How does a small protein grip a surface on which greasy side chains lie among amides and charged groups? It has to cover the nonpolar parts closely without stranding polar groups away from water. That was the problem posed by our target, a DUF3846 domain-containing protein from Macrococcus, and the binder was a nanobody. Every structure and binding outcome here came from computation, and none was measured.

The target sequence: MMNKVIKIVNGNFDVMEMPKNREEKSKFIHDSINDTLGFNYFPNNIDLIVSDNWIANANNDPDAMFTVVLDTKTDTEYIFYGNGLIAGLDFEEGDTVPLTDKQLKYIEDNFIIKLINRFQLLIKMNI

The starting nanobody: QVQLQESGGGLVQPGGSLRLSCAASGTTSGMKHMGWYRQAPGKERELVASIIFGGLILYAESVEGRFTISRDNVKNTLYLQMNSLKPEDTAMYYCRDMLTDSWGQGTQVTVSS

The predicted pose of the binder on its target:
Amino acid sequence: MMNKVIKIVNGNFDVMEMPKNREEKSKFIHDSINDTLGFNYFPNNIDLIVSDNWIANANNDPDAMFTVVLDTKTDTEYIFYGNGLIAGLDFEEGDTVPLTDKQLKYIEDNFIIKLINRFQLLIKMNI
Amino acid sequence: QVQLQESGGGLVQPGGSLRLSCAASGTTSGMKHMGWYRQAPGKERELVASIIFGGLILYAESVEGRFTISRDNVKNTLYLQMNSLKPEDTAMYYCRDMLTDSWGQGTQVTVSS
Repeated sequence: MMNKVIKIVNGNFDVMEMPKNREEKSKFIHDSINDTLGFNYFPNNIDLIVSDNWIANANNDPDAMFTVVLDTKTDTEYIFYGNGLIAGLDFEEGDTVPLTDKQLKYIEDNFIIKLINRFQLLIKMNI
Repeated sequence: QVQLQESGGGLVQPGGSLRLSCAASGTTSGMKHMGWYRQAPGKERELVASIIFGGLILYAESVEGRFTISRDNVKNTLYLQMNSLKPEDTAMYYCRDMLTDSWGQGTQVTVSS
């Protein structure tokens, strides 16, 4: 599989192929999130893309579960509701790019991705 | 420093309603992570309702459907609308800014026949 990204759905993740064509890539990213995009940056040019409206969407779901993505090496952490996409970032061009094999290995070794309920989220925020 | 002032507590009959207010002043962080807590005599302080991340609303199970948290960003005020009050809701109610770990002085709510 070439041009790898990680799609997150309900705390589960899958390695997927991102199209190289610019229009197909844009459609793939928007279809993966199915909403206006929000960007959350990790170190090492790793980018987490989520819904920019995830808070409002979660407020409309009484059974909302939240995804935590934590880089244990840098303690960088993001929390969101709904789908997520982990990809590479070309910082100089401001472009979403595939994960390199080095970045994918780094994620496998150091990232924690888990799903928590609203009670667990409240406990976590109190820290 | 954030300073928090609760008001709106009082004595009410079961099934009644109260609206608590928490006025925030000083250097605020935009009230992005705010909560209402309560403590009954001899009990631990517990979270009742919160707004986090600037808008995500969460309720304790015991108050869901009866209490409503809201925020007025113009007045920098957090509210707790308390409906269908029960004797077990009797407690001192506290407002907290979770980011700065700032607490108000509390306002007493007493639900009694």

Numbering ran sequentially along each chain, with no antibody scheme. In the starting model, the binder's CDR2 loop made most of the contacts, chiefly with helical residues of the target. Outside that loop, framework Leu47 rested on target Leu122, and CDR3's Arg96 hydrogen-bonded to target Asn126. In each round, a script made one or more substitutions in the incumbent, the best binder so far.

## Round 1: position 57

We began with p.Ile57Tyr in CDR2, where the isoleucine's backbone hydrogen-bonded to target Asn59. Predicted binding was essentially unchanged, and the starting design stayed. Tyrosine kept that bond, added a backbone bond to target Arg118 and leaned on Asn59, so extra contacts did not guarantee a gain.

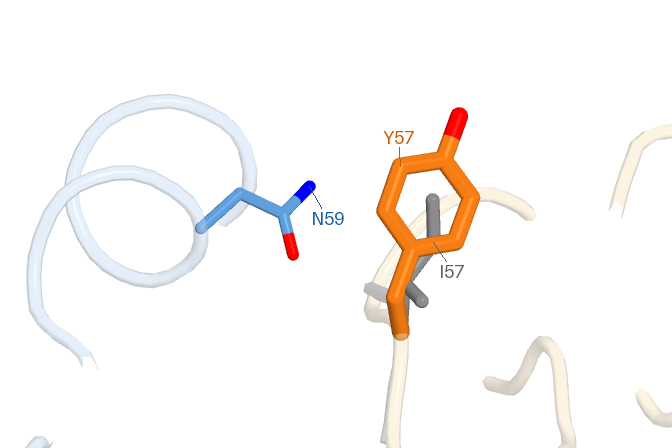
In p.Ile57Tyr, the old side chain is gray, the new one orange and the target, here Asn59, blue. Each close-up shows one of several predicted models, with close polar atoms joined by dashes; the text follows the consensus of the predictions, so the two can differ.

## Round 2: position 56

Next door, p.Leu56Phe replaced a leucine lying against target Ala58 and Phe66. The variant came out behind in the prediction and could not be placed reliably on the target. Both side chains are hydrophobic, so the trouble was probably the ring's size or shape.

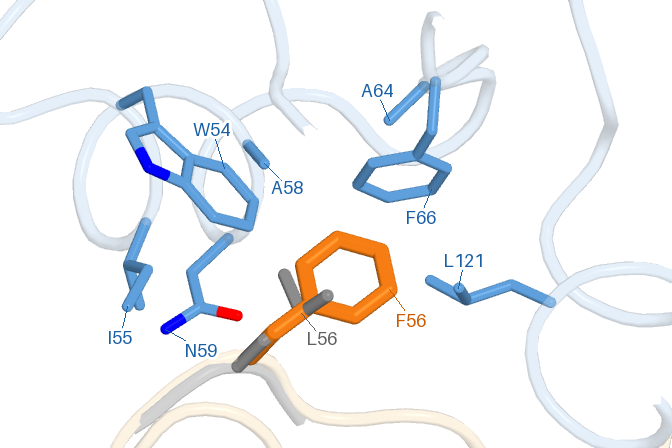
The p.Leu56Phe variant is overlaid on the earlier pose, near target Trp54, Ala58 and Phe66.

## Round 3: position 55

With p.Gly55Arg, a long, charged side chain replaced a CDR2 glycine whose backbone hydrogen-bonded to target Asn59. Predicted binding was reduced, and no dependable complex emerged. Glycine takes little room and allows unusual backbone angles, and either property might have mattered.

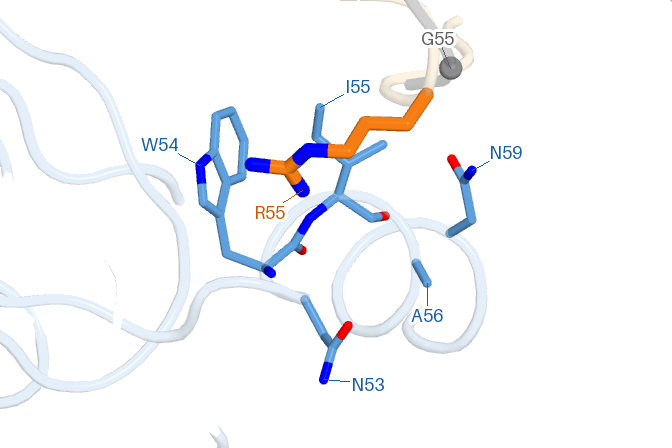
Here p.Gly55Arg is superimposed on the earlier pose, beside target Trp54, Ile55 and Asn59.

## Round 4: position 55

The same glycine, bonded to target Asn59, received a smaller, neutral side chain in p.Gly55Asn. This was predicted to bind worse, with an uncertain pose. Asparagine often stands in for glycine in turns, so space may have mattered as well as backbone geometry.

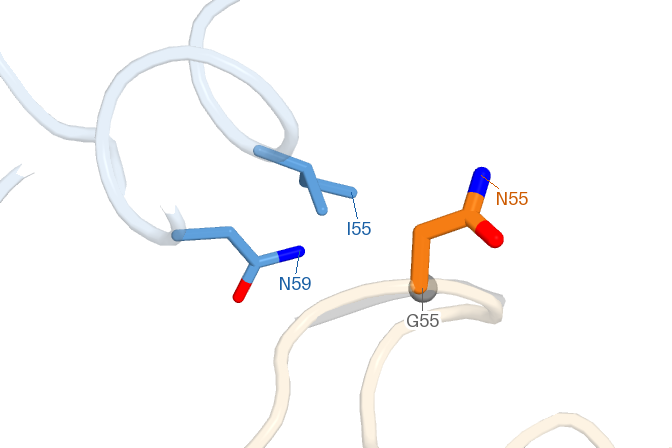
This view shows p.Gly55Asn with target Ile55 and Asn59.

## Round 5: positions 50, 53, 55 and 57

Then came p.Ser50Gly + p.Phe53Ser + p.Gly55Asn + p.Ile57Phe, all in CDR2. Ser50 had grazed target Leu122, Phe53 had nestled against target Trp54, Ile79 and Met125, and the other two had bonded to target Asn59 through their backbones.

The combination scored below the incumbent and had no settled placement. Stripping the ring from that hydrophobic cluster was a plausible cost, but Asn55 had already brought a predicted loss alone.

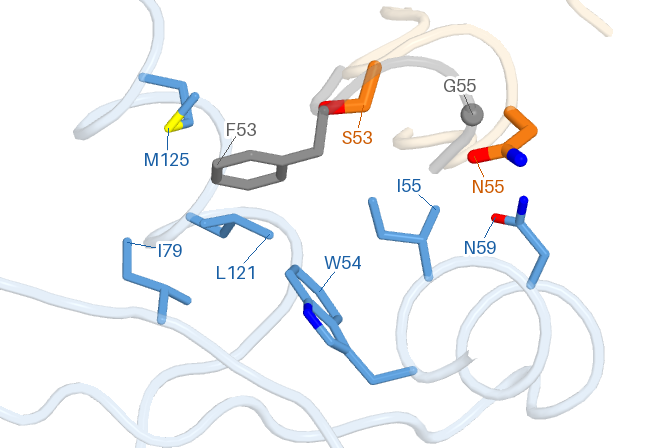
The p.Phe53Ser + p.Gly55Asn portion appears with target Trp54, Asn59, Ile79 and Met125.

## Round 6: positions 55 to 57

In p.Gly55Val + p.Leu56Ser + p.Ile57Asn, the outer residues had hydrogen-bonded to target Asn59, while the leucine had touched target Ala58 and Phe66. The result was a predicted loss, without a trustworthy pose. Valine may have crowded the loop, and serine offered little nonpolar surface, though the effects could not be separated.

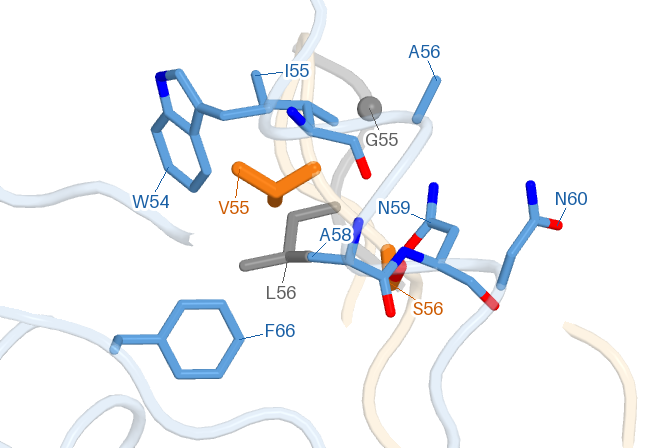
The p.Gly55Val + p.Leu56Ser portion is laid over the earlier pose, near target Ala58, Asn59 and Phe66.

## Round 7: position 55

A flexible, nonpolar side chain was tried in p.Gly55Met, again replacing the glycine bonded to target Asn59. It was predicted to bind worse, and its position on the target was unresolved. Charged, polar and greasy replacements had now fared alike, suggesting a constraint of geometry more than polarity.

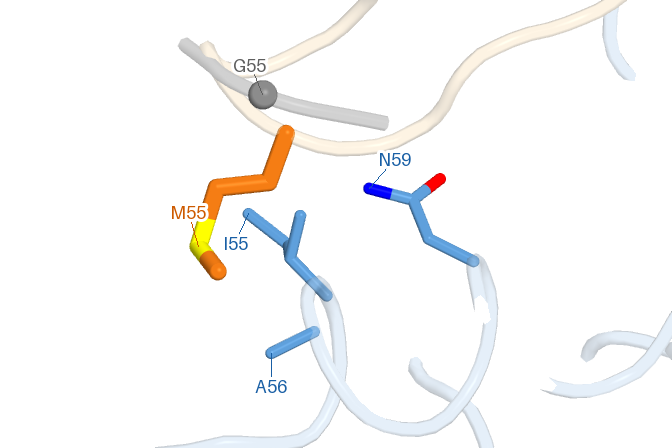
Target Ile55, Ala56 and Asn59 are drawn around p.Gly55Met.

## Round 8: position 57

The substitution p.Ile57Leu moved a methyl branch on a residue whose backbone bonded to target Asn59. Predicted binding was improved, and this became the incumbent.

Leu57 made backbone hydrogen bonds to target Asn59 and Arg118 and lay against Asn59. Binder Ile52 gained contact with target Leu122 and Met125, and binder Met98 with target Ile127, while the Leu47 contact and Arg96 bond described earlier disappeared. The loop may have settled differently, but tyrosine had made the same local contacts, so those did not explain leucine's advantage.

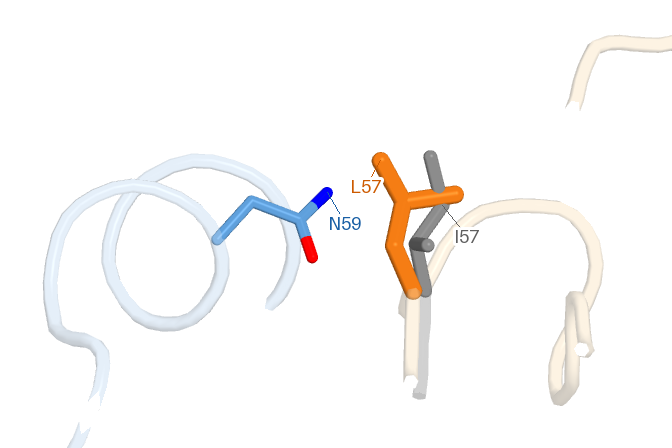
This close-up shows p.Ile57Leu beside target Asn59.

## Round 9: position 58

In CDR2, p.Leu58Asp put a carboxylate where leucine had rested on target Arg118 and Leu122. It came out behind in the prediction, with no credible docking arrangement. A nearby arginine might seem to invite an acid, but its side chain also has a hydrocarbon stem, and this spot probably needed nonpolar cover.

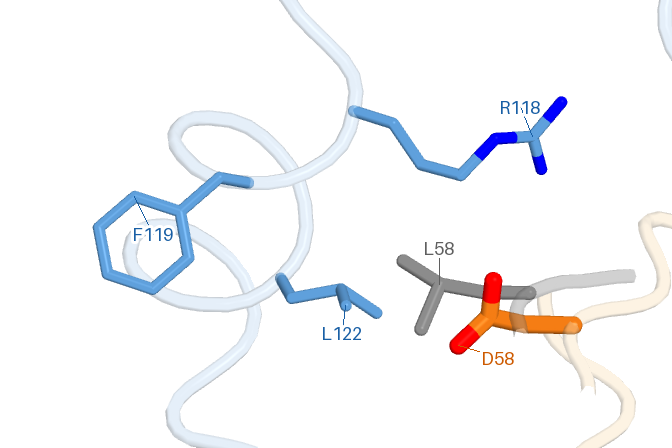
Target Arg118, Phe119 and Leu122 accompany p.Leu58Asp.

## Round 10: position 56

We met p.Leu56Phe again, now alongside Leu57, with the old leucine touching target Phe66. Predicted binding was sharply reduced, and the complex was poorly defined. The same direction in both backgrounds strengthened the inference that the ring fitted badly.

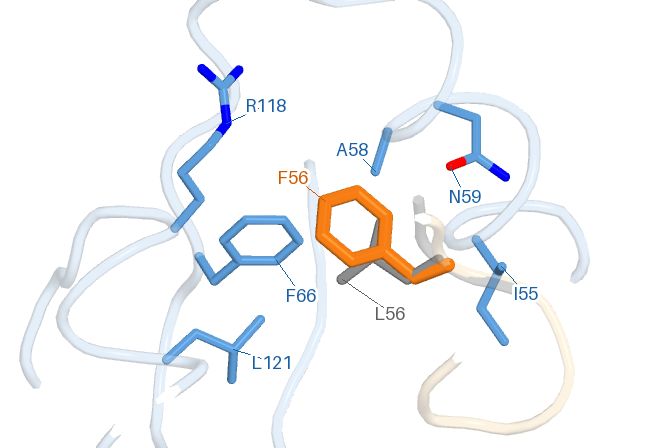
Here p.Leu56Phe is shown with target Ile55, Phe66 and Leu121.

## Round 11: positions 33, 53 and 57

The next variant was p.His33Phe + p.Phe53Ile + p.Leu57Trp. His33, in CDR1, had touched target Met125, and Phe53 had met target Trp54, Leu121 and Met125. Leu57 had held target Asn59 and Arg118.

This scored far below the incumbent and yielded no reliable pose. Every newcomer was hydrophobic, so greasiness alone was apparently insufficient, although no single substitution could be blamed.

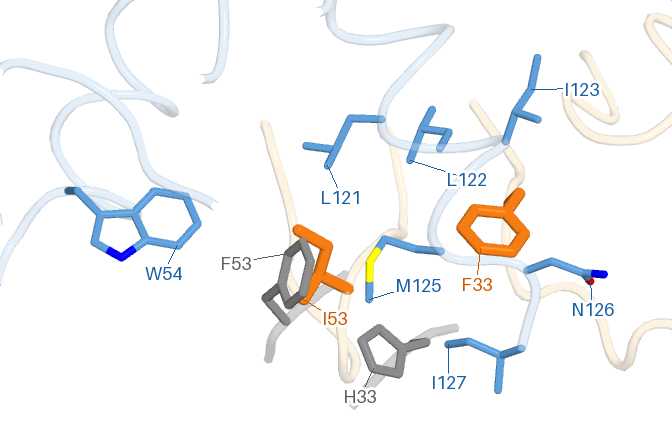
The p.His33Phe + p.Phe53Ile portion is drawn with target Trp54, Leu121 and Met125.

## Round 12: position 98

Over in CDR3, p.Met98Lys replaced the methionine resting on Ile127, the last residue of the target chain. A large predicted loss followed, and the binder's placement became uncertain. Lysine is similarly long and flexible, so its charge was the likely liability against that nonpolar side chain.

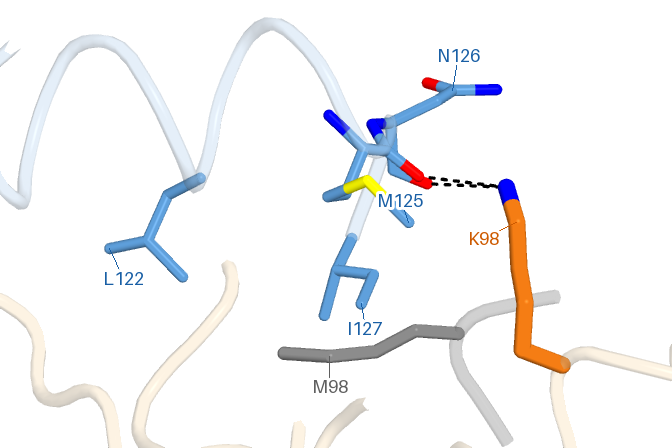
This view places p.Met98Lys near target Met125, Asn126 and Ile127.

## Round 13: positions 55, 58 and 98

In p.Gly55Asp + p.Leu58Phe + p.Met98Val, the glycine had bonded to target Asn59, the leucine had covered target Arg118 and Leu122, and the methionine had touched target Ile127. The trio came out ahead in the prediction and took over as incumbent.

Each new residue kept its predecessor's partners. Binder Leu47 now reached target Leu122 and Ile127, while binder Ile52 left target Leu121 and Leu122 and gained Ile127. Closer packing around the target's end may have helped, but this round could not assign credit. It did show that position 55 could accept a side chain.

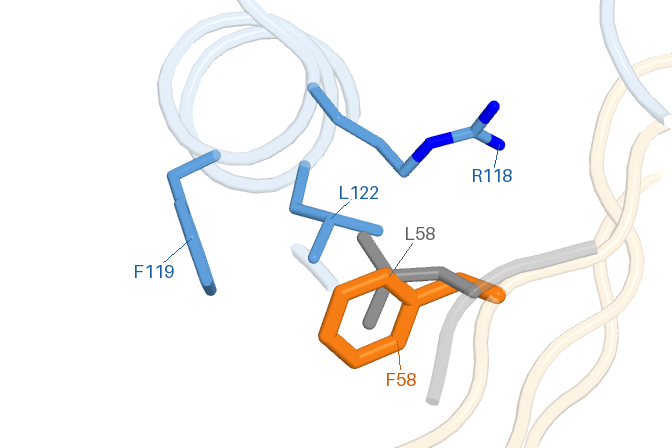
The p.Leu58Phe substitution is shown with target Arg118, Phe119 and Leu122.

## Round 14: positions 52, 55 and 56

Next was p.Ile52Tyr + p.Asp55Asn + p.Leu56Arg, within CDR2. Ile52 had contacted target Met125 and Ile127, Asp55 had bonded to target Asn59, and Leu56 had lain against target Ile55 and Phe66.

The variant was predicted to bind far worse and found no convincing position. Arginine's charge among nonpolar partners was one suspect, and tyrosine's bulk another.

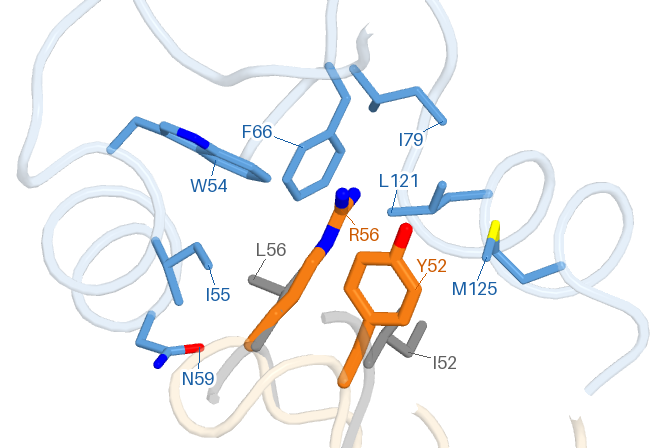
The p.Ile52Tyr + p.Leu56Arg portion is overlaid on the earlier pose, near target Ile55, Phe66 and Met125.

## Round 15: position 58

The reversion p.Phe58Leu removed the ring lying on target Arg118 and Leu122. Predicted binding was reduced, so phenylalanine stayed. Leucine touched the same partners, which suggested that the broader ring covered them better in this background.

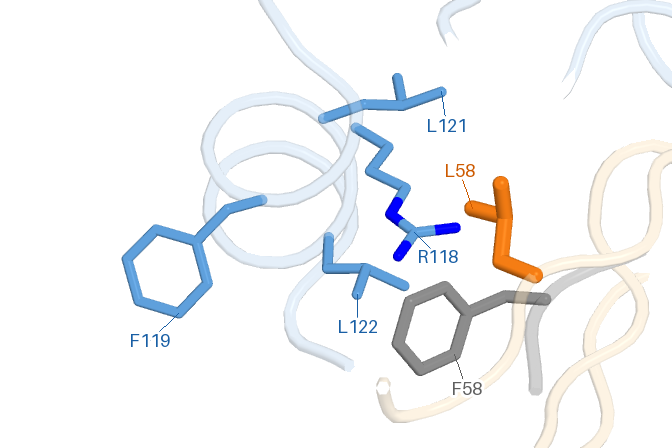
Target Arg118, Phe119, Leu121 and Leu122 surround p.Phe58Leu.

## Round 16: position 55

Another reversion, p.Asp55Gly, replaced the aspartate whose backbone bonded to target Asn59. It scored above the incumbent and was carried forward.

Glycine kept the bond. Binder Ile52 traded target Met125 for Leu121, and binder Leu56 lost touch with target Ile55. Aspartate had apparently been a tolerated cost in round 13, with the benefit coming from Phe58, Val98 or both.

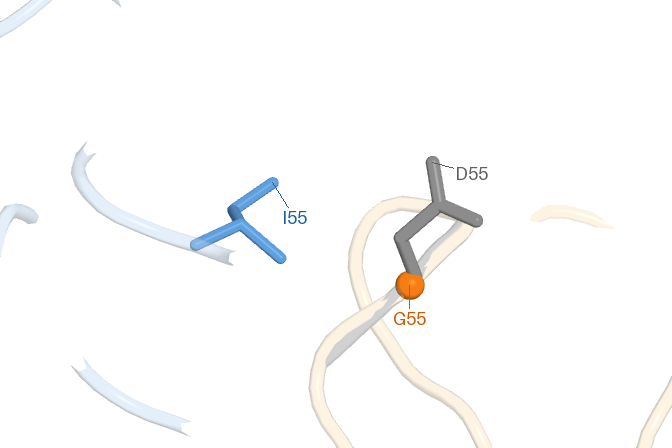
This close-up shows p.Asp55Gly next to target Ile55.

## Round 17: positions 33, 50, 58 and 59

In p.His33Asn + p.Ser50Ala + p.Phe58Leu + p.Tyr59Trp, His33 had touched target Met125, and Ser50 had brushed target Leu122 and Ile127. Phe58 had covered target Arg118, Phe119 and Leu122, while CDR2's Tyr59 had no consistent partner. Together they gave a predicted gain and a new incumbent.

Trp59 now lay on target Arg118, and Leu58 on target Arg118, Leu121 and Leu122. Asn33 made no lasting contact, and Ala50 only skimmed target Ile127. Framework Tyr37 gained packing and a hydrogen bond with Ile127. Binder Ile52 exchanged target Leu121 and Ile127 for Met125, and binder Arg96 lost a bond to the backbone of target Asn126.

Tryptophan's broad ring suits arginine and may have offset the smaller residue at 58, but it was never tested alone.

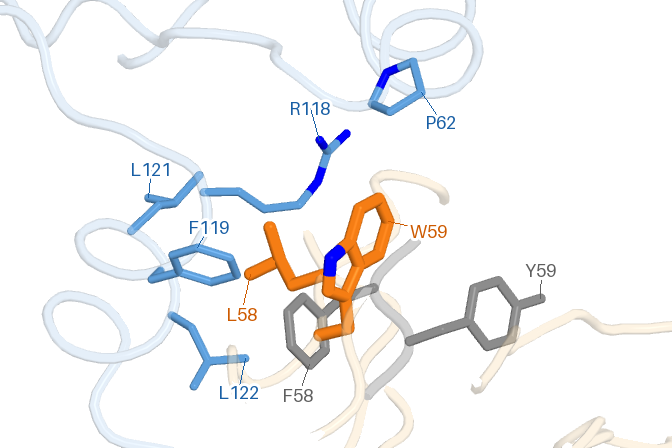
The p.Phe58Leu + p.Tyr59Trp portion appears with target Arg118, Phe119 and Leu122.

## Round 18: position 52

With p.Ile52Leu, an isomer replaced the isoleucine touching target Met125. Predicted binding was about level, and the incumbent remained. Leucine reached both target Met125 and Ile127, so either aliphatic shape seemed acceptable.

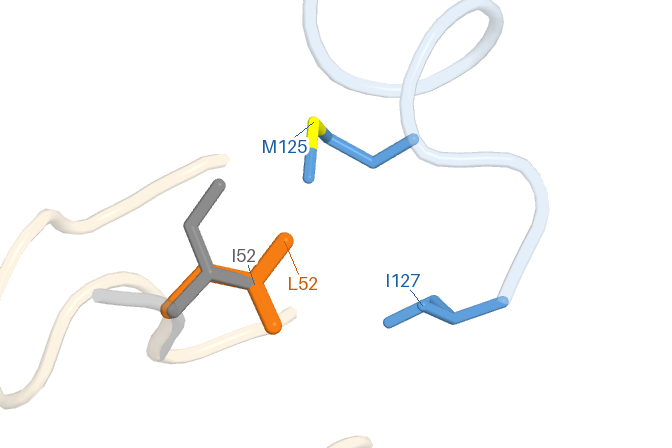
Target Met125 and Ile127 are drawn beside p.Ile52Leu.

## What the target asked of a binder

The best design came from round 17 and carried p.His33Asn + p.Ser50Ala + p.Ile57Leu + p.Tyr59Trp + p.Met98Val. It was predicted to bind far better than the start, with a confidently modelled interface.

Its sequence: QVQLQESGGGLVQPGGSLRLSCAASGTTSGMKNMGWYRQAPGKERELVAAIIFGGLLLWAESVEGRFTISRDNVKNTLYLQMNSLKPEDTAMYYCRDVLTDSWGQGTQVTVSS

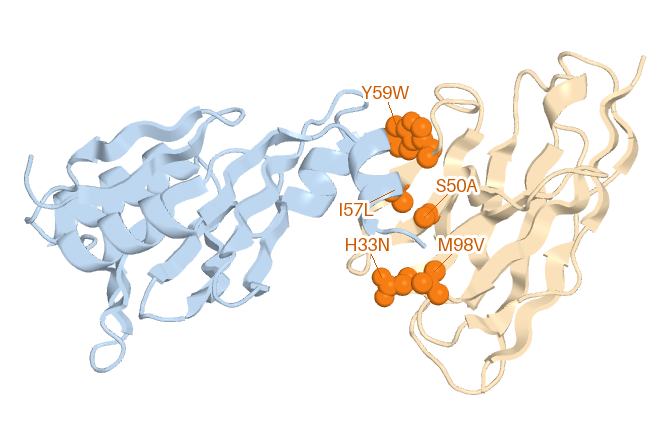
The whole final complex shows the target in pale blue, the binder in pale orange and side chains differing from the start as orange spheres.

The predictions favored a largely hydrophobic CDR2 anchored by backbone hydrogen bonds. Gly55 and Leu57 bonded to target Asn59, with Leu57 also bonding to target Arg118. Phe53 met target Trp54, Ile79 and Met125, though it was never changed alone, and Leu56 fitted against target Trp54 and Phe66. Position 52 accepted isoleucine or leucine. Over target Arg118 and Leu122, position 58 took phenylalanine or leucine depending on context, with Trp59 adding cover on the arginine.

Target Ile127 formed another anchor, packed by binder Tyr37, Leu47 and Val98, its backbone hydrogen-bonded by binder Tyr37 and Arg96. Framework Glu61 and Glu64 touched target Phe119, although Glu64 sat near the like charge of target Asp63, an untested liability.

The predictions argued against side chains at binder position 55, a phenylalanine at 56, an acid at 58 and a lysine at 98. They favored glycine at 55 and closely fitted nonpolar side chains over the target's greasy patches.